# Fitting a nanobody to a proteophosphoglycan

A lysine projects from a helix of the target, a proteophosphoglycan from Alphaproteobacteria, offering a binder both a charged tip and a long hydrocarbon stem. The site also takes in nonpolar residues on that helix, a stretch of strand, and a loop bearing a proline and a tyrosine.

Target sequence: MLDPEIKKTTKNICGDFNIKIDKNGLWYYQGTPINRKSLIKLFSSILTKDKEGIYWLTTPYERGTIQVDDVPFIVVDMKNKGVGSLQEIDFMTNIDRIIPLGPRYELWLDSKANIGNDLPYIDTGKGLSARLARNIFYQLIDLGEVIENQNESYVRIWSRGKSFRLGSF

Starting nanobody: QVQLQESGGGLVQPGGSLRLSCAASGSIDEDDNVGWYRQAPGKQREPVAISYGDYFIGYAEPVKGRFTISRDNAQNKVYLQMNSLKPEDTAVYYCWLLEIDYDEDSWGQGTQVTVSS

Computed backbone of the complex, before any changes:
Amino acid sequence: MLDPEIKKTTKNICGDFNIKIDKNGLWYYQGTPINRKSLIKLFSSILTKDKEGIYWLTTPYERGTIQVDDVPFIVVDMKNKGVGSLQEIDFMTNIDRIIPLGPRYELWLDSKANIGNDLPYIDTGKGLSARLARNIFYQLIDLGEVIENQNESYVRIWSRGKSFRLGSF
Amino acid sequence: QVQLQESGGGLVQPGGSLRLSCAASGSIDEDDNVGWYRQAPGKQREPVAISYGDYFIGYAEPVKGRFTISRDNAQNKVYLQMNSLKPEDTAVYYCWLLEIDYDEDSWGQGTQVTVSS
Repeated sequence: MLDPEIKKTTKNICGDFNIKIDKNGLWYYQGTPINRKSLIKLFSSILTKDKEGIYWLTTPYERGTIQVDDVPFIVVDMKNKGVGSLQEIDFMTNIDRIIPLGPRYELWLDSKANIGNDLPYIDTGKGLSARLARNIFYQLIDLGEVIENQNESYVRIWSRGKSFRLGSF
Repeated sequence: QVQLQESGGGLVQPGGSLRLSCAASGSIDEDDNVGWYRQAPGKQREPVAISYGDYFIGYAEPVKGRFTISRDNAQNKVYLQMNSLKPEDTAVYYCWLLEIDYDEDSWGQGTQVTVSS
């Protein structure tokens, strides 16, 4: 039986759904882990982030808030094809979402980490973002080219005609 | 992008039934969302029934108990069984698909349902 547990009698319900996504992309309902990927994918299909940074699960009939500790998604795999400026890189999240790195879905580094370590993030649309798992970030750096100039050296990576800077050293 | 084509609309008397069908040009994944929307003259398109993957189904309040959505993922089909039809159900009905892994949706061209004496 696939009947949803969510009340359907009132429109635009605003409340707390007691769902949390932790820093590792793990989902919890009322503190209990949600282990079924299909259910997580269902929830992610209705997930949004508003202008105030609040995350919502939203259907045409009702909506409610959830807690997200960092970002809702984690990039856990990647593939590439082509070389140099013709390279195309695709990321895959922990919920099987395919993210084509490029002008539409851009990567950036964030200094939220406190000790000289920038964390790599990618846009996933709808105001939502994913963080690259550490091993994926290292794989991405290995695909890059070192650029040296007078004041710095950094890694540059191409995807879909756009270059991205992966940090300085 | 998946293409969708609706069929099964028509003219029916109040209290009657119709079954709408939607054929998708590719396989419908068990995690994908599918549904039916409708648009009456002069009104905005509104949701009627949505199947969130194979797992959950939501119905608009005016159709609850009267309409039933179903899906046949292997044959690329989505259905809407509409019973106890009322004049206010008169609208163009659209099939909708969201491919979850790509965050891409597709819409059919619509099929007219008219409930009239």

All structures and binding effects here are computed, and nothing has been measured. Residues are numbered sequentially along each chain, without an antibody numbering scheme. Each variant makes one substitution in the parent, meaning the best design so far.

## 1. D103E

In the binder's CDR3 loop, D103 rests against target R97 and forms a salt bridge with target K126. What happens if this acid is lengthened?

The modelled interface deteriorates sharply, and the variant has no reliable placement on the target. Glutamate keeps the charge, so the position of the carboxylate probably matters.

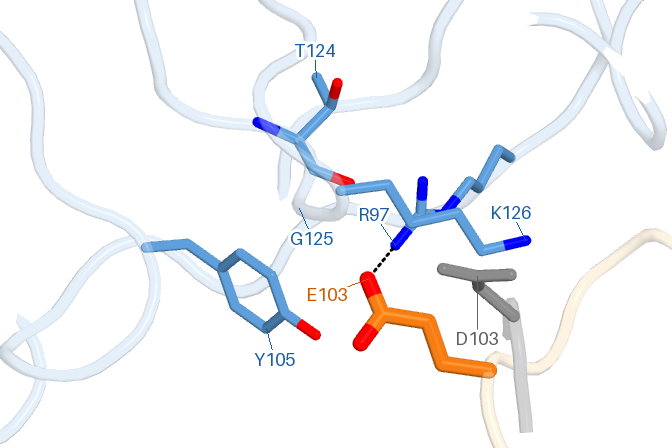
D103E, with the old side chain gray, the new one orange and target residues, including R97 and K126, blue. Each close-up shows one of several predicted models, with close polar atoms joined by dashes; some don't hold up in repeat predictions, and the text doesn't count them.

## 2. F56I

Binder F56, in CDR2, leans on L42 of the target helix. How does isoleucine compare?

The variant is predicted to bind more weakly, and its contacts are uncertain. Both side chains are hydrophobic, but the shorter, branched one may not reproduce the ring's fit against the leucine.

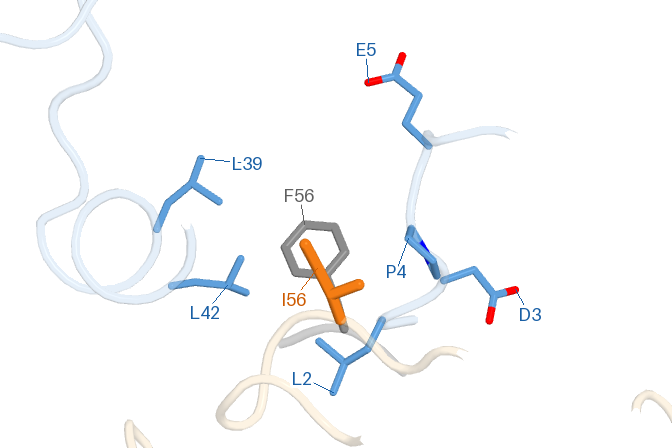
F56I overlaid on the parent's pose, near target L39 and L42.

## 3. L98P

Binder L98, in CDR3, only grazes target S45. What does proline do here?

It is predicted to be very harmful, leaving no dependable binding arrangement. So light a contact hardly explains the loss. Proline removes the backbone NH and restricts rotation, which could distort the base of the loop.

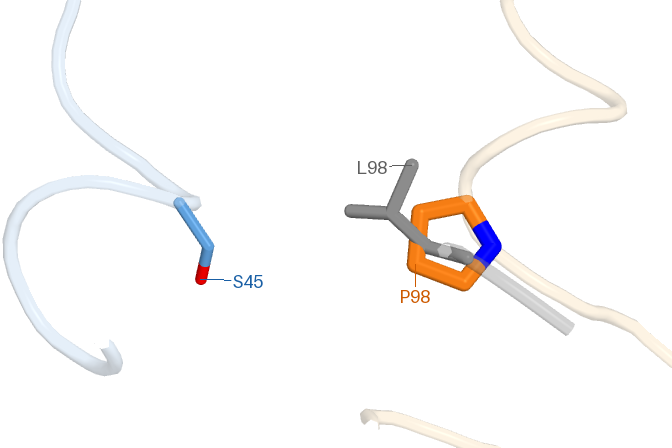
L98P overlaid on the parent's pose, beside target S45.

## 4. D101Y

Binder D101, in CDR3, makes a salt bridge with target K41, touches target D96 and shares a backbone hydrogen bond with target I98. How does tyrosine fare?

This variant is much less likely to bind, by the model, and cannot be placed with confidence. The salt bridge is necessarily gone, but the trouble may instead be fitting a large, rigid ring where the two backbones meet.

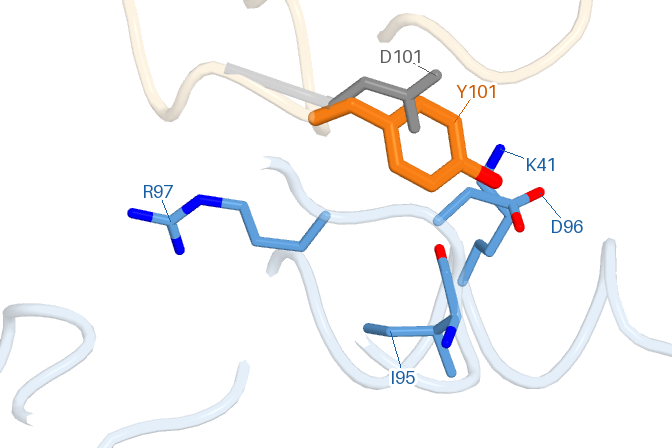
D101Y overlaid on the parent's pose, with target K41, D96 and R97.

## 5. D54N

Binder D54, in CDR2, has no lasting contact with the target. Does removing its charge matter?

The substitution is predicted to be harmless but brings no gain, so it is not kept. Asparagine likewise finds no regular partner, which probably explains why an acid and an amide of similar size serve about equally well.

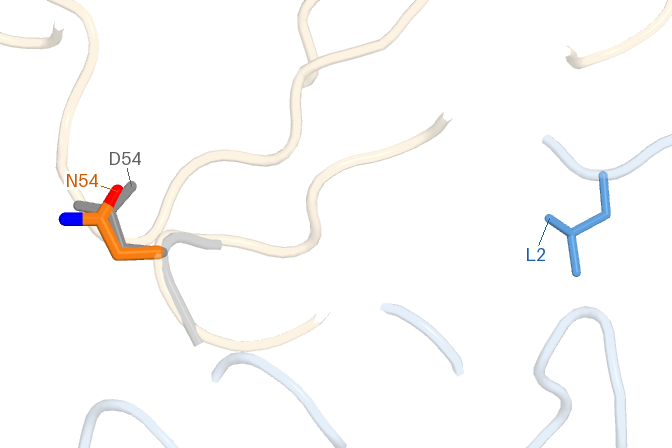
D54N, shown with target L2.

## 6. D31Q

Binder D31, in CDR1, lies against target K41 and pairs with its charge. What follows from a switch to glutamine?

Predicted binding becomes far weaker, with no trustworthy structure for the complex. Glutamine can form hydrogen bonds, but it is longer and neutral, suggesting that the lysine is better served by a compact negative partner here.

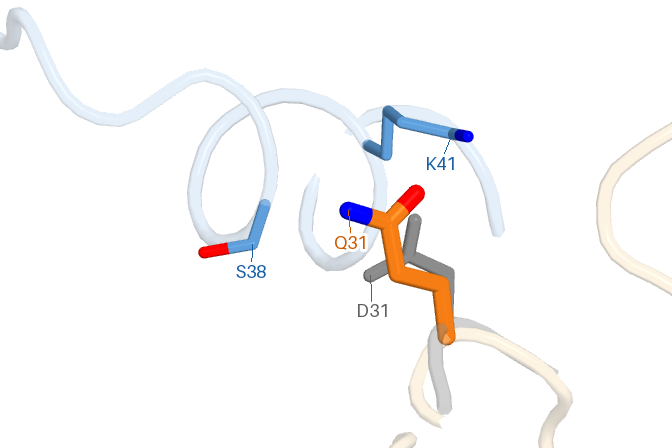
D31Q overlaid on the parent's pose, next to target S38 and K41.

## 7. D103W

The parent still has D103 beside the target's basic R97 and K126. What if tryptophan takes its place?

The modelled interface deteriorates, though less than with glutamate, and the binder's position is again unresolved. An indole can stack against basic side chains but cannot form a salt bridge. Together, the variants suggest that aspartate suits this spot by being both short and charged.

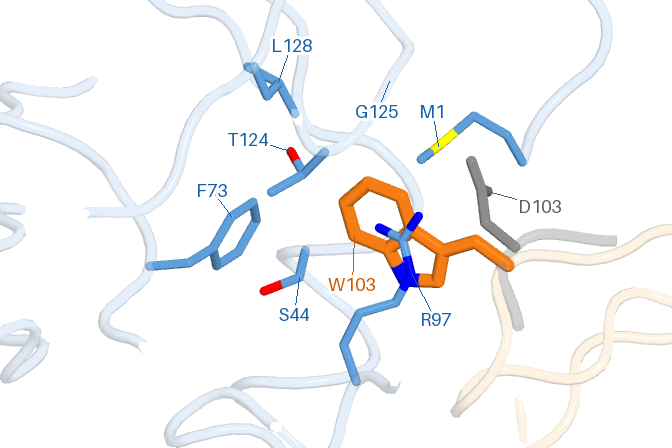
D103W among target residues including M1, F73 and R97.

## 8. Y102F

Binder Y102, in CDR3, sits against I98 on the target strand. What is the effect of deleting its hydroxyl?

The deletion is predicted to be harmful, and no clear docking emerges. The parent's contacts do not explain this, since the ring remains and the hydroxyl has no identified hydrogen bond to the target.

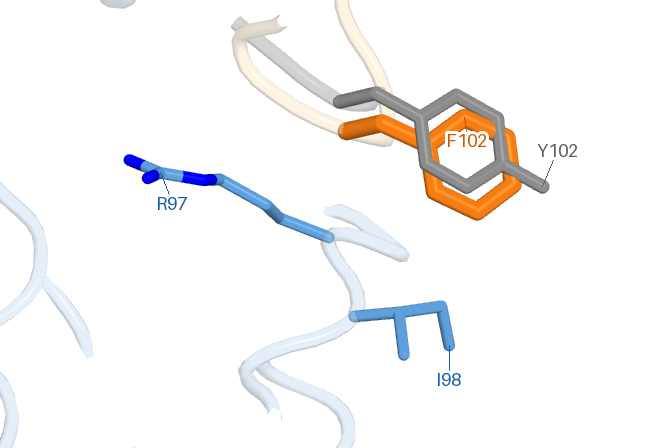
Y102F, with target R97 and I98.

## 9. D101L

Binder D101 still pairs with target K41, touches target D96 and bonds to the backbone of target I98. How does leucine fare?

The variant is predicted to bind more tightly and becomes the parent. L101 gives up the contacts with target K41 and D96, but keeps the backbone hydrogen bond and now nestles against target I98.

Nonpolar contact appears to be worth more here than the salt bridge, perhaps because charged groups must shed water to pair. Tyrosine's poor showing suggests that shape counts too, with a smaller aliphatic group easier to accommodate.

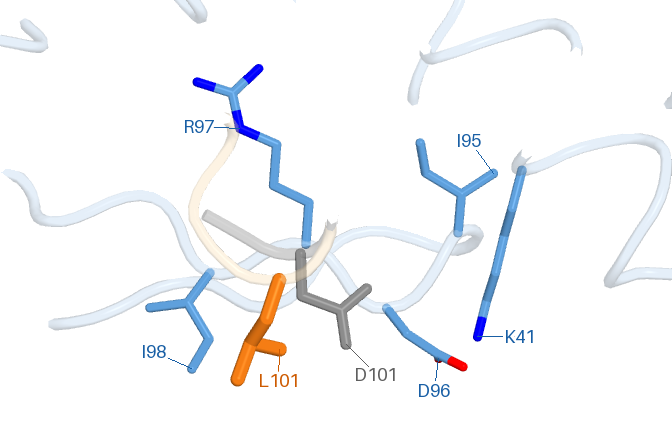
D101L, with target K41, D96 and I98.

## 10. Y55F

In the new parent, Y55 of CDR2 touches S38 on the target helix. What happens when this tyrosine loses its hydroxyl?

The modelled interface improves, and F55 is carried forward alongside L101. Its ring meets both S38 and L42 of the target. Elsewhere, binder D31 gains a hydrogen bond to target S38, and binder I100 comes against target K41. A less polar ring may settle more comfortably on the helix, bringing other residues into contact.

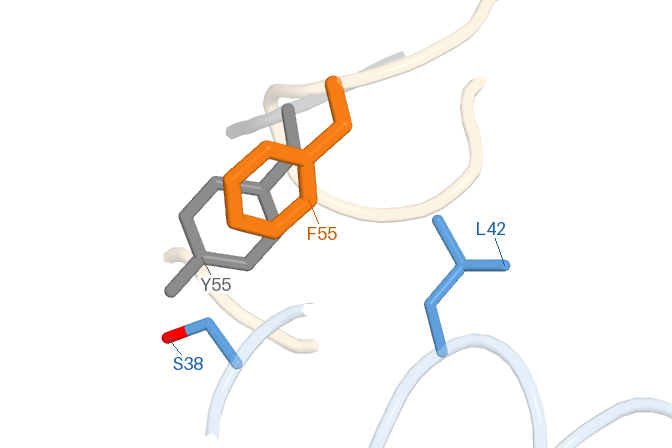
Y55F beside target S38 and L42.

## 11. G58D

Binder G58, in CDR2, engages target Y61 through a backbone hydrogen bond. What does adding an acidic side chain do?

It makes the design less likely to bind, by the model. D58 touches target Y61, but the backbone bond disappears, as does the hydrogen bond from binder D31 to target S38. A carboxylate is probably a poor match for this proline and tyrosine loop segment, which offers it no opposite charge.

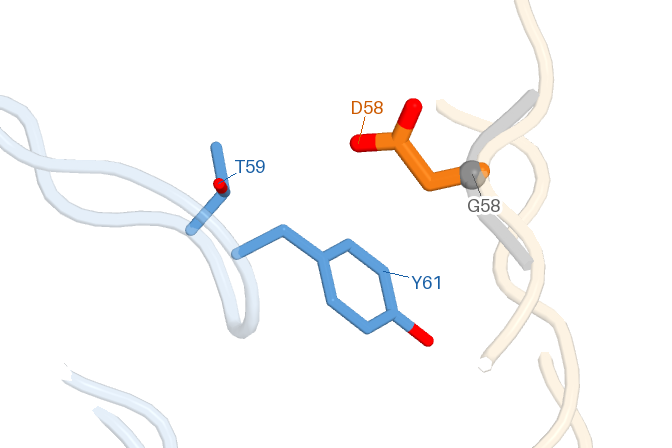
G58D, with target T59 and Y61.

## 12. Y52R

Binder Y52, in CDR2, spans target L42, I46 and T59. How does arginine do in this position?

Much weaker binding is predicted, and the complex takes no well-defined form. The tyrosine covers a largely nonpolar patch, where burying a positive charge is likely to be costly.

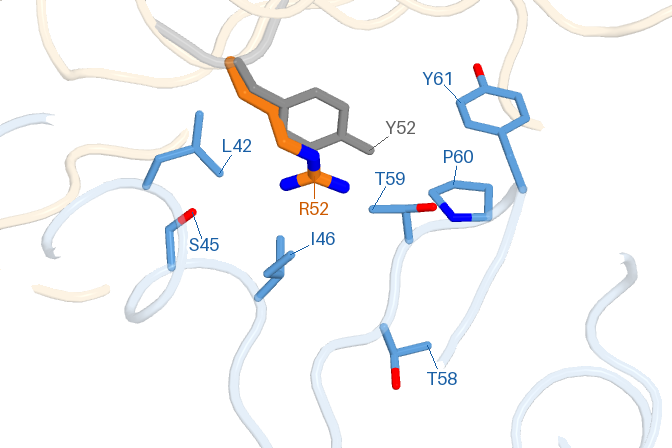
Y52R overlaid on the parent's pose, near target L42, I46 and T59.

## 13. Y102E

Binder Y102 continues to lie against target I98. What comes of trading its ring for glutamate?

The modelled interface deteriorates greatly, and new contacts cannot be assigned reliably. A charged group is presumably a poor cover for isoleucine. Phenylalanine's smaller penalty, though seen in an earlier parent, hints that the ring supplies part of what tyrosine offers.

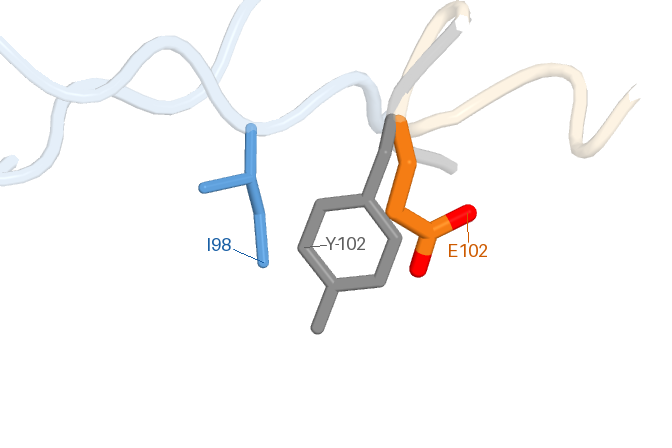
Y102E overlaid on the parent's pose, beside target I98.

## 14. Y52L

The ring of binder Y52 reaches from target L42 and I46 on the helix to T59 on a strand. How does leucine compare?

The substitution is predicted to be harmful, though less so than arginine. Of those target partners, L52 retains only L42. Binder F55 picks up target L39, while binder D31 loses its hydrogen bond to target S38 and its close packing with target K41. Leucine seems to have suitable chemistry but too little reach for the whole patch.

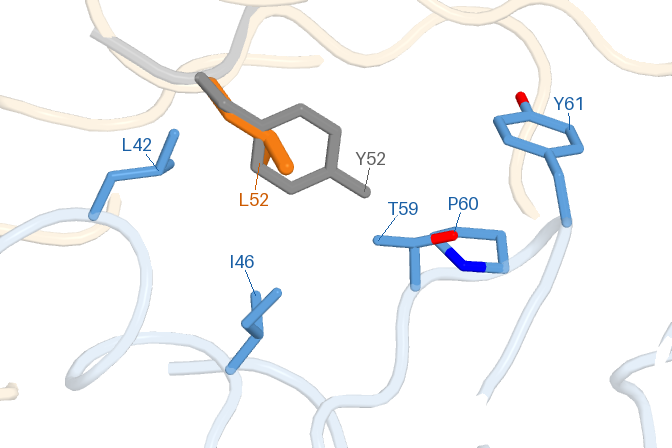
Y52L, with target L42, I46 and T59.

## 15. I50W

Binder I50, in CDR2, contacts P60 in the target loop. What does the much larger tryptophan change?

The variant is predicted to bind more weakly. W50 reaches target Y61 as well as P60, and binder F56 meets target L42. However, binder Y52 parts from target I46, and binder D31 no longer bonds to target S38. The bulky indole may gain its own contacts by shifting the binder out of a better overall fit.

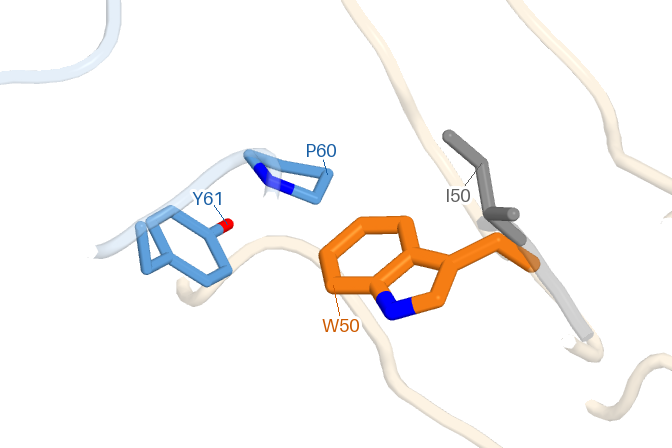
I50W next to target P60 and Y61.

## 16. F55H

Binder F55 lies across target S38 and L42. What is the result of putting histidine there?

By the model, binding becomes less likely. H55 keeps target S38 but loses L42. Binder Y52 also withdraws from target I46 and T59, and binder D31 loses its hydrogen bond to target S38. Both histidine and tyrosine trail phenylalanine here, which points to a preference for a wholly nonpolar ring.

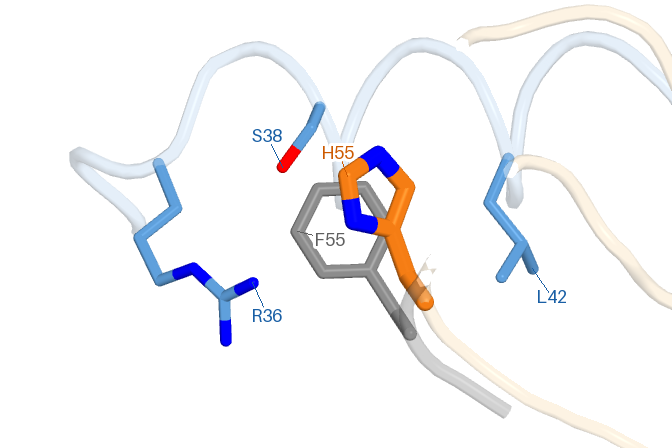
F55H, with target R36, S38 and L42.

## 17. I100V

Binder I100, in CDR3, rests on target K41. Does shortening it by one carbon make a difference?

The modelled interface deteriorates. V100 loses the lysine and only brushes target S45 and R97. Isoleucine's extra carbon probably provides the reach needed to meet the lysine's hydrocarbon stem.

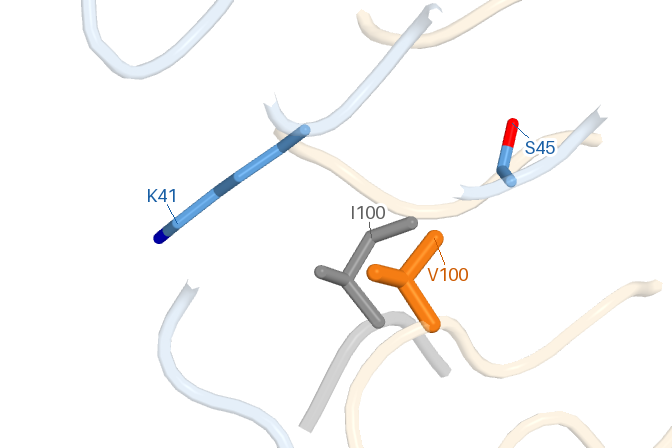
I100V near target K41 and S45.

## 18. G58Y

The parent retains G58 and its backbone hydrogen bond to target Y61. What does adding an aromatic side chain do?

The substitution is predicted to be helpful and is kept. Y58 exchanges that bond for contact with target P60 and Y61. In the binder's framework, Y37 now touches and hydrogen-bonds to target D3, and P47 meets target T9. Meanwhile binder I50 leaves target P60, and binder D31 loses its hydrogen bond to target S38 and its packing with target K41.

Aspartate at this position gives up the same hydrogen bonds, so their loss cannot alone decide the outcome. More likely, a broad ring complements the proline and tyrosine as a small acid cannot, and the new framework contacts may add to the benefit.

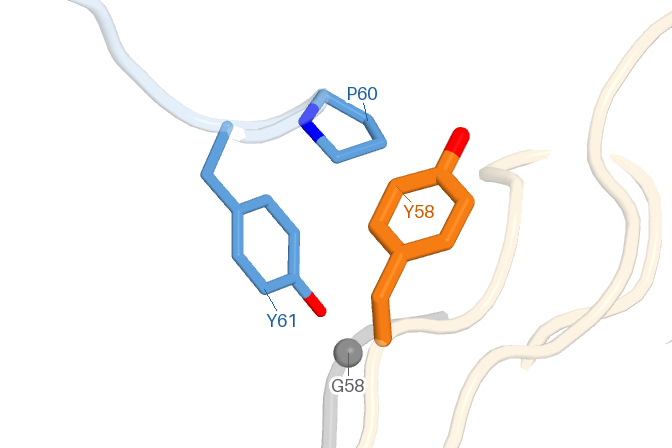
G58Y beside target P60 and Y61.

## The resulting design

The best design overall combines D101L, Y55F and G58Y. It is predicted to bind far more tightly than the starting nanobody, although confidence in its modelled interface is only moderate.

Final sequence: QVQLQESGGGLVQPGGSLRLSCAASGSIDEDDNVGWYRQAPGKQREPVAISYGDFFIYYAEPVKGRFTISRDNAQNKVYLQMNSLKPEDTAVYYCWLLEILYDEDSWGQGTQVTVSS

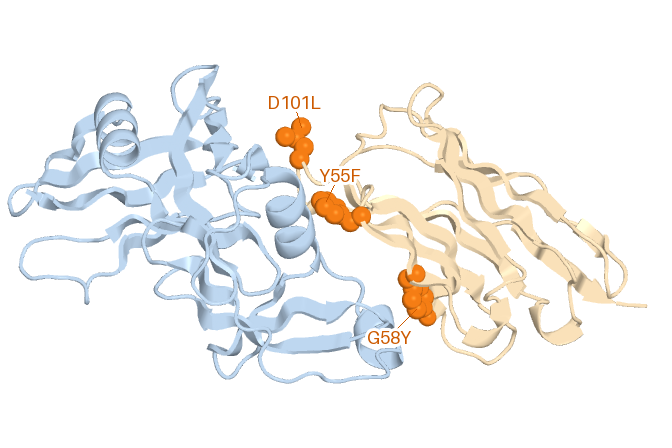
The whole final complex, with the target pale blue, the binder pale orange and the side chains that differ from the start as orange spheres.

## What this target wants from a binder

Along the target's helix and its P60–Y61 loop, the predictions favor aromatic rings from CDR2. Binder Y52 covers target L42, I46 and T59, the nonpolar F55 lies against target R36, S38, L39 and L42, and Y58 meets the loop. Binder F56 also fares better than isoleucine, though that comparison comes from the starting design.

At target I98, they favor a backbone hydrogen bond flanked by hydrophobic contact, supplied by leucine at binder position 101 and tyrosine at 102. Short acids are preferred at particular spots: binder D31 pairs with target K41, and binder D103 with target R97 and K126. Binder I100 adds nonpolar contact with K41.

The predictions argue against charge at binder positions 52, 58 and 102, against large rings at 50, 101 and 103, and against proline at 98. They also discourage trimming binder Y52, I100 or Y102, lengthening D103, or replacing D31 with glutamine. Even a chemically similar replacement can weaken predicted binding, so each side chain needs to match its patch in length and shape as well as polarity.